# Designing a minibinder against a DUF192 domain-containing protein

The target is a DUF192 domain-containing protein, and the sequence used here may be a single domain of it. The binding site combines a helix near the N-terminus with neighbouring strands and loops rich in aromatic side chains.

Target sequence: MIYNTPLKRMKGLMFSKKKTIVLKWDKPGFYSLHMFFVFYPIWVVAADEHRRVVDVKKLYLFISFYTLPKPVMYILESPWPVRYKVGDLLNF

Starting binder, 67 residues: NPPNPGEPFDFEEFSAAVKEAGEKLNMSDEDVQRVIELGRKDPIAGMMVFSMLIAKLMKKEEEEAAQ

Structure prediction before any mutation:
Amino acid sequence: MIYNTPLKRMKGLMFSKKKTIVLKWDKPGFYSLHMFFVFYPIWVVAADEHRRVVDVKKLYLFISFYTLPKPVMYILESPWPVRYKVGDLLNF
Amino acid sequence: NPPNPGEPFDFEEFSAAVKEAGEKLNMSDEDVQRVIELGRKDPIAGMMVFSMLIAKLMKKEEEEAAQ
């Protein structure tokens, strides 16, 4: 599922059963994530405008906000472990 | 405009999300602005109110799907 509006992206996995989503913006930027009302840890795979992975991180419950350290245009959020590494091509 | 590096709260994204939610919930412009300004000065409180808007939207969508 591609979440490509501010409301969808901000909602993300809030109050949701476990699923994989992709947050998409129209341009690269330093975007923030949150874990409000997300009831499981998530794996974050962030990619630039060329879909190249620039960061992989696990977010735990109780994190208020997290801002990615590099400009990105795509963020895959998964409740399951991911096998991506920095430099990989993000497929979705 | 590109977001500033290192900002922990994406206020622009929050504001746009609240406006979208407000349109779907038929909130007054005044109430939408009140939620936006709350998030400006207290991002945690803003997210708590935003979660209430999300819960209302989910309930409304469930009711519409059952018709």

All structures and binding outcomes here are computed predictions, not experimental measurements.

In the starting model, binder helix 1 lies against Pro6, Leu7, Arg9 and Met10 of the target helix. Binder helix 3 also meets this helix and covers target Phe15, His34, Phe36, Phe37 and Phe65, while the binder's N-terminal loop reaches target Gly29 and Phe30. Each variant is made from the best design so far, called the baseline, and compared with it. Mutations are always in the binder.

1. Phe14Leu/Lys24Val/Met58Phe is predicted to weaken binding greatly. In helix 1, Leu14 engages target Met10 more than the phenylalanine did, but Val24 gives up the lysine's contact with target Leu7. In helix 3, Phe58 keeps the methionine's partners, target Lys11 and Phe15. Backbone hydrogen bonds from binder Glu7 and Pro8 to target Ser32 also disappear. No single mutation can be blamed, and the starting design remains the baseline.

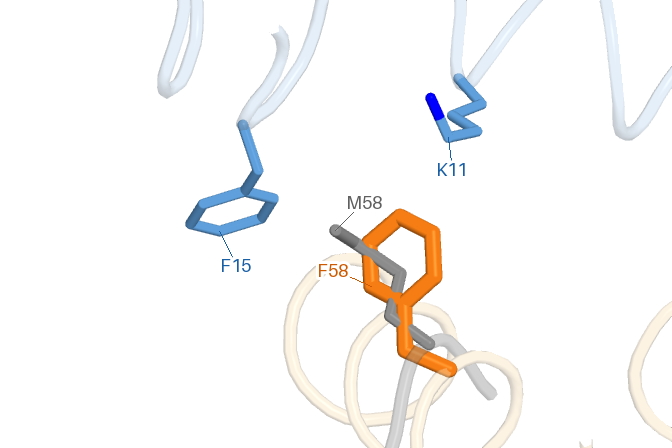
Met58Phe beside target Lys11 and Phe15, with the old side chain in gray, the new one in orange and target residues in blue. Here and below, any dashes link polar atoms that lie close in one sampled model; only those that persist from model to model count as bonds in the text.

2. Ala17Val/Met47Ile brings a large predicted loss and is dropped. The binder can no longer be placed reliably, so only the old contacts offer clues. Ala17 sits against target Pro6 and Met10, while Met47 in helix 3 reaches among target Met10, His34, Phe36 and Phe65. Both replacements are beta-branched, and one or both sites may lack room for bulk so near the backbone.

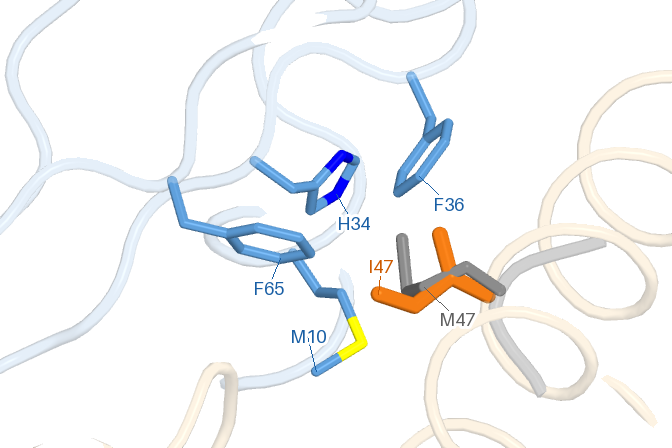
Met47Ile among target Met10, His34, Phe36 and Phe65.

3. With Phe14Leu/Glu20Thr, predicted binding is reduced. Leu14 again meets target Met10. Thr20 stays against target Leu7 but lacks the glutamate's hydrogen bond to its backbone, probably for want of reach. Binder Ala17 trades target Pro6 for Leu7, binder Leu57 leaves target Leu7, and binder Pro8 loses its bond to target Ser32. The baseline stands.

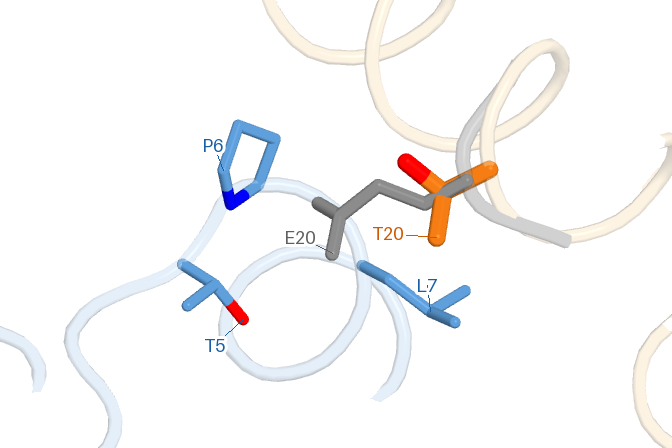
Glu20Thr with target Thr5, Pro6 and Leu7.

4. Asp10Arg/Ile44Thr is predicted to strengthen binding, and both mutations enter the baseline. Arg10 in helix 1, like the aspartate, only grazes the target around Tyr31 and Ser32, and Thr44 in helix 3 keeps the isoleucine's contact with target Phe36. Elsewhere, binder Glu13 shifts from target Pro6 to Trp25, and binder Met47 picks up target Met14. The gain may reflect this reseating, though neither mutation is isolated. The backbone bonds from binder Glu7 and Pro8 to target Ser32 are lost, so they appear dispensable.

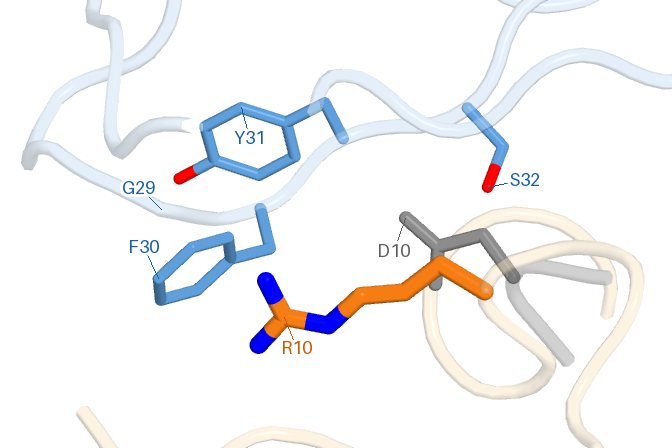
Asp10Arg near target Gly29, Phe30, Tyr31 and Ser32.

5. Ala17Val/Ala21Met/Phe50Tyr is predicted to destabilize the complex severely and is discarded, with no dependable structure to inspect. In the baseline, the two alanines face target Pro6, Leu7 and Met10, and Phe50 in helix 3 rests on target Leu7, Met10 and Met14. All three mutations add bulk against the same helix, and tyrosine brings a hydroxyl into nonpolar surroundings, so crowding is a plausible cause.

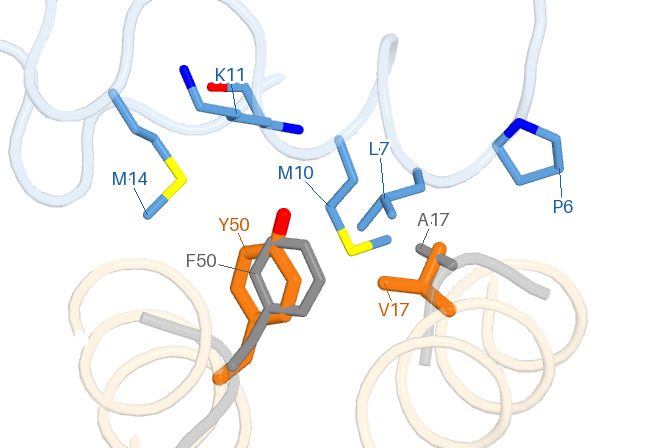
Phe50Tyr and Ala17Val with target Pro6, Leu7, Met10, Lys11 and Met14.

6. For Arg10Ile/Ala17Glu, predicted binding is sharply reduced, and the baseline holds. The variant's position on the target is uncertain. Arg10 had only glancing contacts, which makes Ala17Glu the likelier culprit: it puts a long, charged side chain where a methyl group fitted against target Pro6 and Met10.

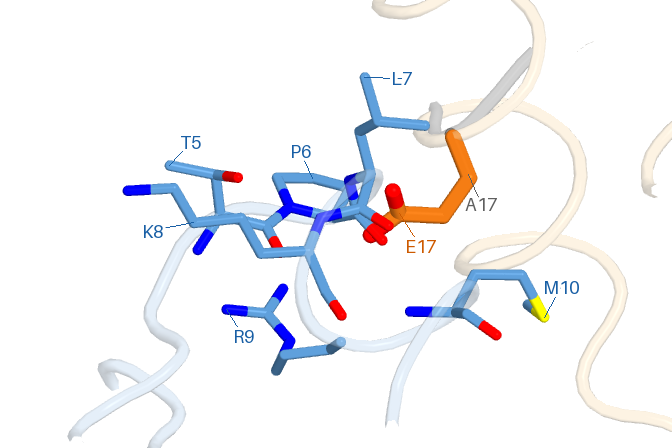
Ala17Glu, laid onto the baseline's pose, with target residues Thr5 through Met10.

7. Arg10Met/Glu13Ala/Glu20Tyr is predicted to diminish binding greatly and is not kept. No trustworthy arrangement of the two chains emerges. In the baseline, Glu13 forms a salt bridge with target Arg9 and a hydrogen bond with target Trp25, while Glu20 hydrogen-bonds to target Thr5 and the backbone of target Leu7. Removing both carboxylates probably strips helix 1 of its polar anchors.

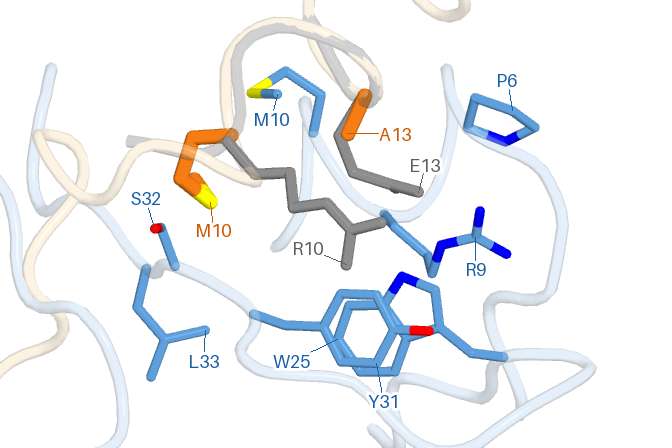
Glu13Ala and Arg10Met, laid onto the baseline's pose, near target Arg9, Trp25, Tyr31 and Ser32.

8. Glu20Asp/Met48Asn gives a predicted loss. The shorter Asp20 still touches target Leu7 but makes neither of the glutamate's hydrogen bonds. In helix 3, the polar Asn48 only brushes target Phe36 and Phe37, which the methionine covered, and binder Met47 lets go of target Met14. New contacts from the binder's N-terminal prolines to target Phe30, Phe65 and Thr67 apparently fail to compensate, and the variant is set aside.

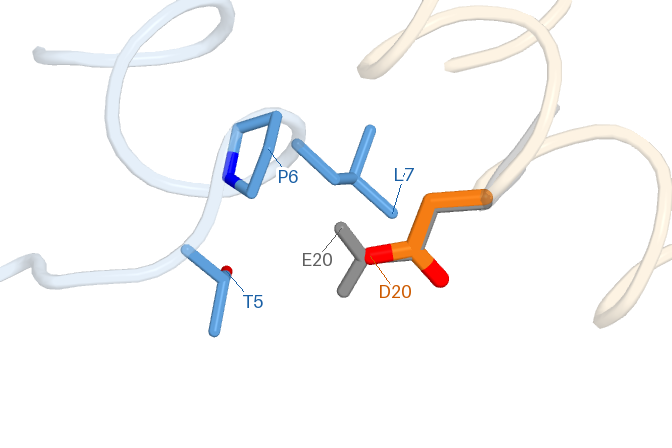
Glu20Asp next to target Thr5, Pro6 and Leu7.

9. Glu13Arg/Lys24Arg/Met48Arg is predicted to weaken binding drastically, so the baseline stays. The modelled complex is too uncertain to read, but the old contacts suggest two problems. Arg13 puts a positive charge opposite target Arg9, the glutamate's salt-bridge partner, and Arg48 brings another to the hydrophobic rings of target Phe36 and Phe37. Lys24Arg, beside target Leu7, is chemically the mildest change.

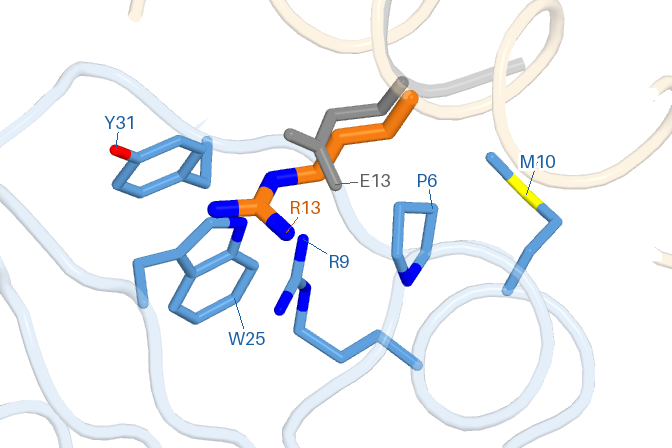
Glu13Arg, laid onto the baseline's pose, with target Pro6, Arg9, Met10, Trp25 and Tyr31.

10. Glu20Asp/Lys24Leu/Pro43Gln reduces predicted binding and is dropped. This time Asp20 keeps the hydrogen bond to the backbone of target Leu7, though not the one to target Thr5. Leu24 hardly reaches target Leu7, so a more hydrophobic residue has bought no extra contact. Gln43 still meets target Phe65, but replacing a proline early in helix 3 could alter the local backbone. Any of these may contribute.

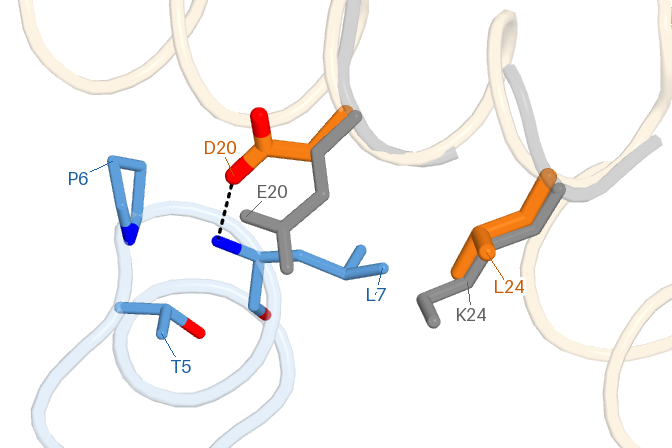
Glu20Asp and Lys24Leu with target Thr5, Pro6 and Leu7.

11. Asn4Thr/Phe9Glu/Phe11Gln is predicted to boost binding and becomes the baseline. Phe9 in helix 1 leaned on target Phe65. Glu9 instead lies along target Gly29, Phe30 and Tyr31 and hydrogen-bonds to the backbone of that Phe30, while binder Phe14 settles against target Met10. Positions 4 and 11 make no lasting target contact before or after. The new grip on the loop is an attractive explanation, but the three mutations arrive together and share the credit.

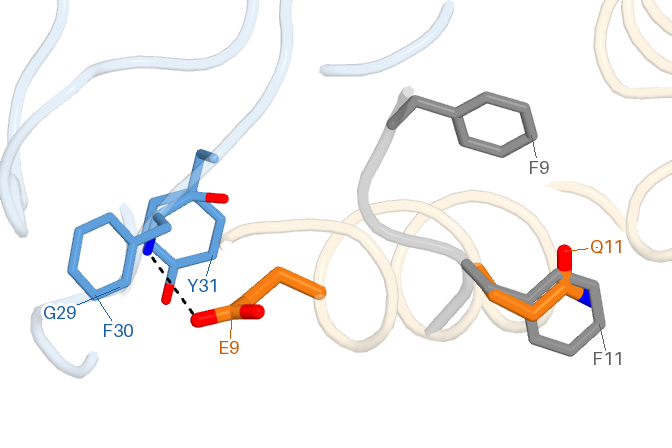
Phe9Glu and Phe11Gln, with the old binder laid onto the new pose, near target Gly29, Phe30 and Tyr31.

12. Glu30Ala/Met48Leu leaves predicted binding essentially unchanged and is not carried forward. Binder position 30, in helix 2, does not engage the target with either side chain. Leu48 covers target Phe36 and Phe37 as the methionine did. Set beside the asparagine and arginine variants, this suggests that hydrophobic character matters more here than methionine itself.

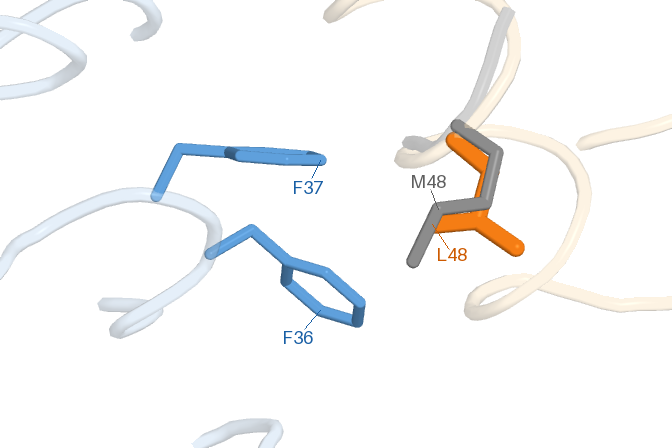
Met48Leu beside target Phe36 and Phe37.

13. Gly6Ala/Met58Asp is predicted to destabilize the complex, and the baseline is retained. Ala6, in the N-terminal loop, makes firmer contact with target Thr67. Asp58 forms a salt bridge with target Lys11 but gives up the methionine's packing against that lysine and target Phe15. Binder Phe50 gains target Lys11, and binder Glu9 loses target Tyr31. The new ion pair may be poor payment for the lost nonpolar contact.

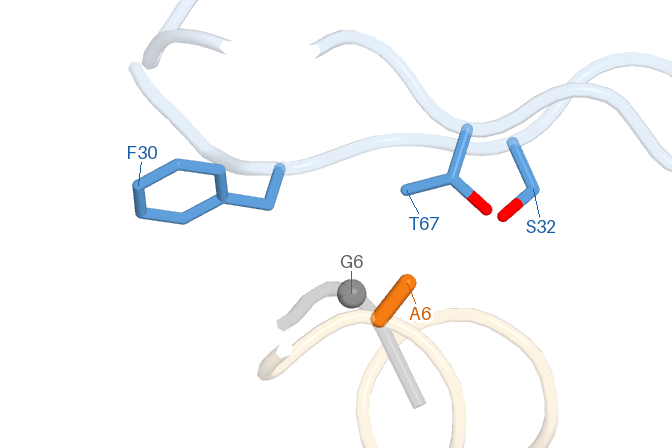
Gly6Ala with target Phe30, Ser32 and Thr67.

14. Ala16Gly/Glu20Asp/Ile54Thr produces a large predicted loss and is discarded. Gly16 largely loses the alanine's contact with target Pro6, yet Asp20 keeps its bond to the backbone of target Leu7, and Thr54 in helix 3 still meets target Lys11 and Phe15. The contacts alone do not explain so large an effect. Glycine may loosen helix 1, and threonine offers less nonpolar surface than isoleucine.

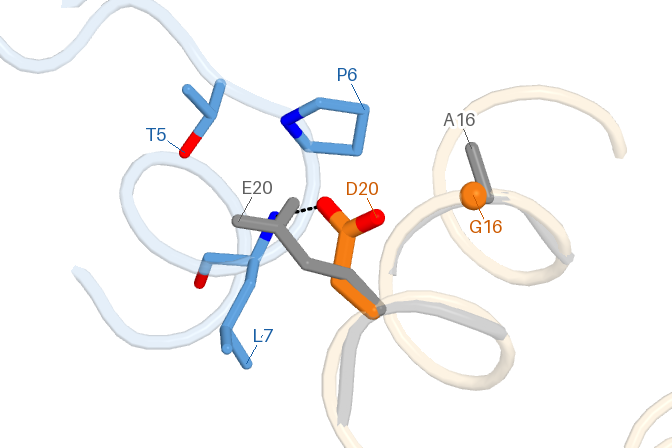
Glu20Asp and Ala16Gly near target Thr5, Pro6 and Leu7.

15. With Pro5Arg/Glu13Arg, predicted binding falls steeply, and neither mutation is kept. Arg5 preserves the loop's contact with target Phe30. Arg13 loses the salt bridge to target Arg9 and the hydrogen bond to target Trp25, and lies against target Met10 and Tyr31, bonding to the backbone of target Ser32. Binder Glu9 swaps its hydrogen bond from target Phe30 to Ser32, while binder Phe14 and Ala17 release target Met10 and Pro6, respectively. Charge reversal at position 13 probably unsettles helix 1, consistent with variant 9.

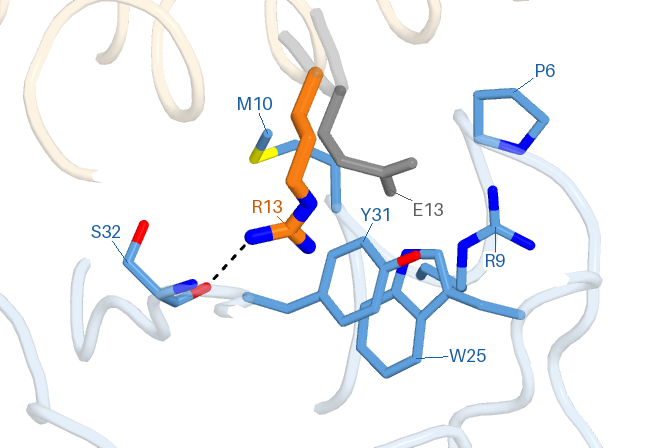
Glu13Arg among target Pro6, Arg9, Met10, Trp25, Tyr31 and Ser32.

16. After Asp31Ser/Lys41Arg/Glu62Ala, predicted binding is about the same, and the baseline stays as it is. The first two positions lie in helix 2 and the third near the end of helix 3. None holds a persistent contact with the target in either form, which fits the neutral result.

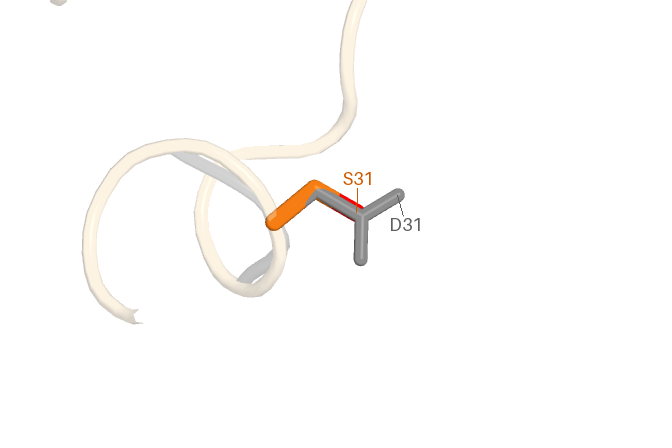
Asp31Ser, with no target residue close enough to be drawn.

17. Glu9Leu/Met47Ala/Ser51Arg is predicted to diminish binding severely and is dropped. The binder finds no convincing placement, and each mutation offers a possible reason. A leucine side chain cannot hydrogen-bond to the backbone of target Phe30. Ala47 would leave a gap among target Met10, His34, Phe36 and Phe65. Arg51 puts a large cation where a small serine in helix 3 fitted against target Phe15 and Phe37.

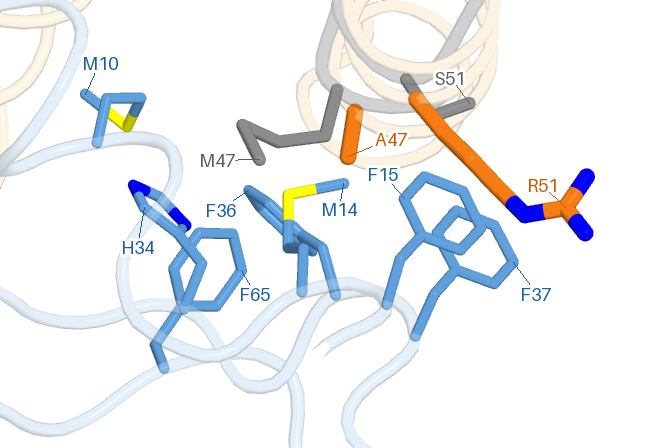
Met47Ala and Ser51Arg with target Met10, Met14, Phe15, His34, Phe36, Phe37 and Phe65.

18. Met48Leu/Met58Asp is predicted to weaken binding, leaving the baseline in place. Leu48 now contacts target Phe37 but not Phe36, and Asp58 again exchanges packing against target Lys11 and Phe15 for a salt bridge to the lysine. Because Met48Leu was tolerated in variant 12 and Met58Asp also accompanied a loss in variant 13, the aspartate is the likelier cause.

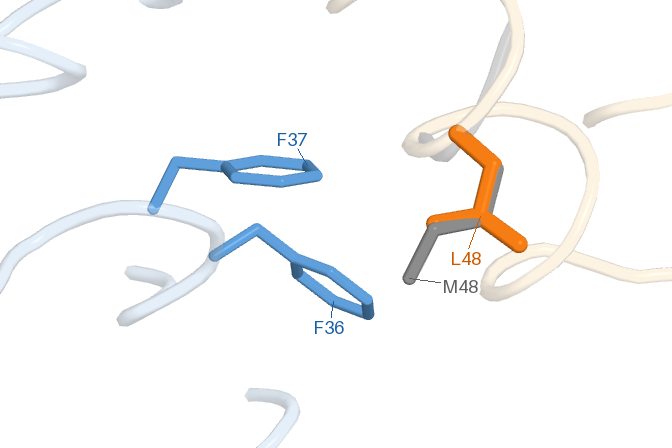
Met48Leu with target Phe36 and Phe37.

19. Glu13Gln/Glu20Tyr/Pro43Gly brings a large predicted loss and is not adopted. How the variant would sit on the target is unresolved. Gln13 keeps the glutamate's shape but lacks the charge that pairs with target Arg9. Tyr20 replaces the carboxylate at the backbone of target Leu7 with a bulky ring, and Gly43 removes the side chain that met target Phe65. Their effects cannot be separated.

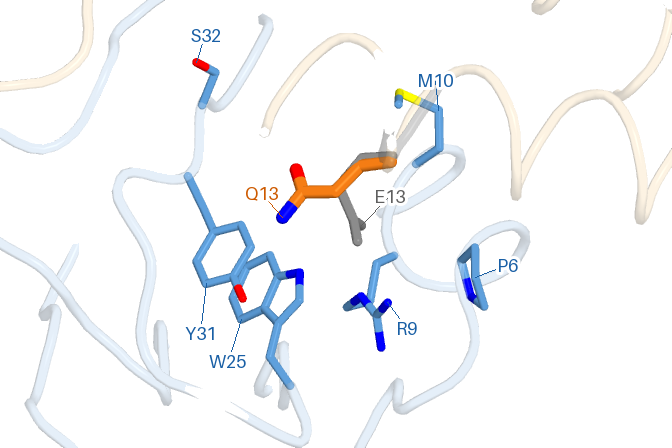
Glu13Gln, laid onto the baseline's pose, near target Arg9, Trp25 and Tyr31.

The best design overall is variant 11, which carries Asn4Thr/Phe9Glu/Asp10Arg/Phe11Gln/Ile44Thr relative to the start. Its predicted binding is greatly improved over the starting design, and its interface is modelled with confidence. In this final model, binder Arg10 rests against target Ser32 and Phe65.

Final binder: NPPTPGEPERQEEFSAAVKEAGEKLNMSDEDVQRVIELGRKDPTAGMMVFSMLIAKLMKKEEEEAAQ

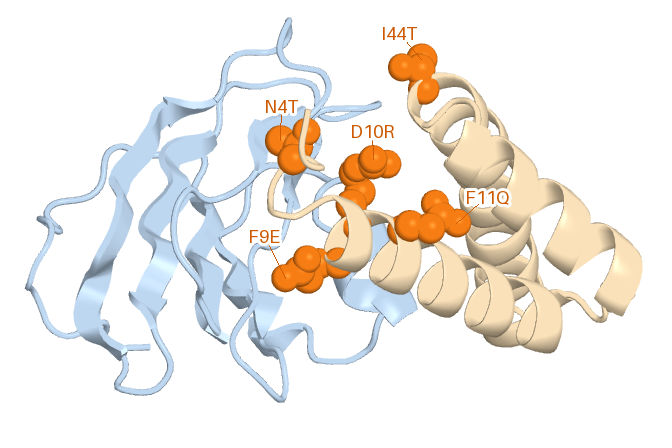
The whole final complex, with the target in pale blue, the binder in pale orange and side chains that differ from the start as orange spheres.

Against this target, the predictions favor a hydrophobic helix 3 paired with a close-fitting helix 1 that carries a few polar anchors. Every variant combines mutations, so preferences at single positions are inferences. On helix 1, the favored anchors are glutamates: Glu13 for target Arg9 and Trp25, Glu20 for the backbone of target Leu7, and Glu9 for the backbone of target Phe30. Alanines at binder positions 16, 17 and 21 suit the close approach to the target helix, with binder Phe14 and Lys24 lying against target Met10 and Leu7.

On helix 3, the predictions favor the long, flexible Met47 among target Met10, His34, Phe36 and Phe65, and methionine or leucine at position 48 over target Phe36 and Phe37. Binder Phe50, Ile54, Leu57 and Met58 supply nonpolar cover for target Leu7, Met10, Lys11, Met14 and Phe15, while the compact Pro43, Thr44 and Ser51 fit against the target's aromatic rings. The models argue against adding bulk at position 17, removing or reversing the charge at 13, and replacing Glu20 even with aspartate. They also disfavor charged side chains on the hydrophobic face of helix 3, even where a salt bridge can form.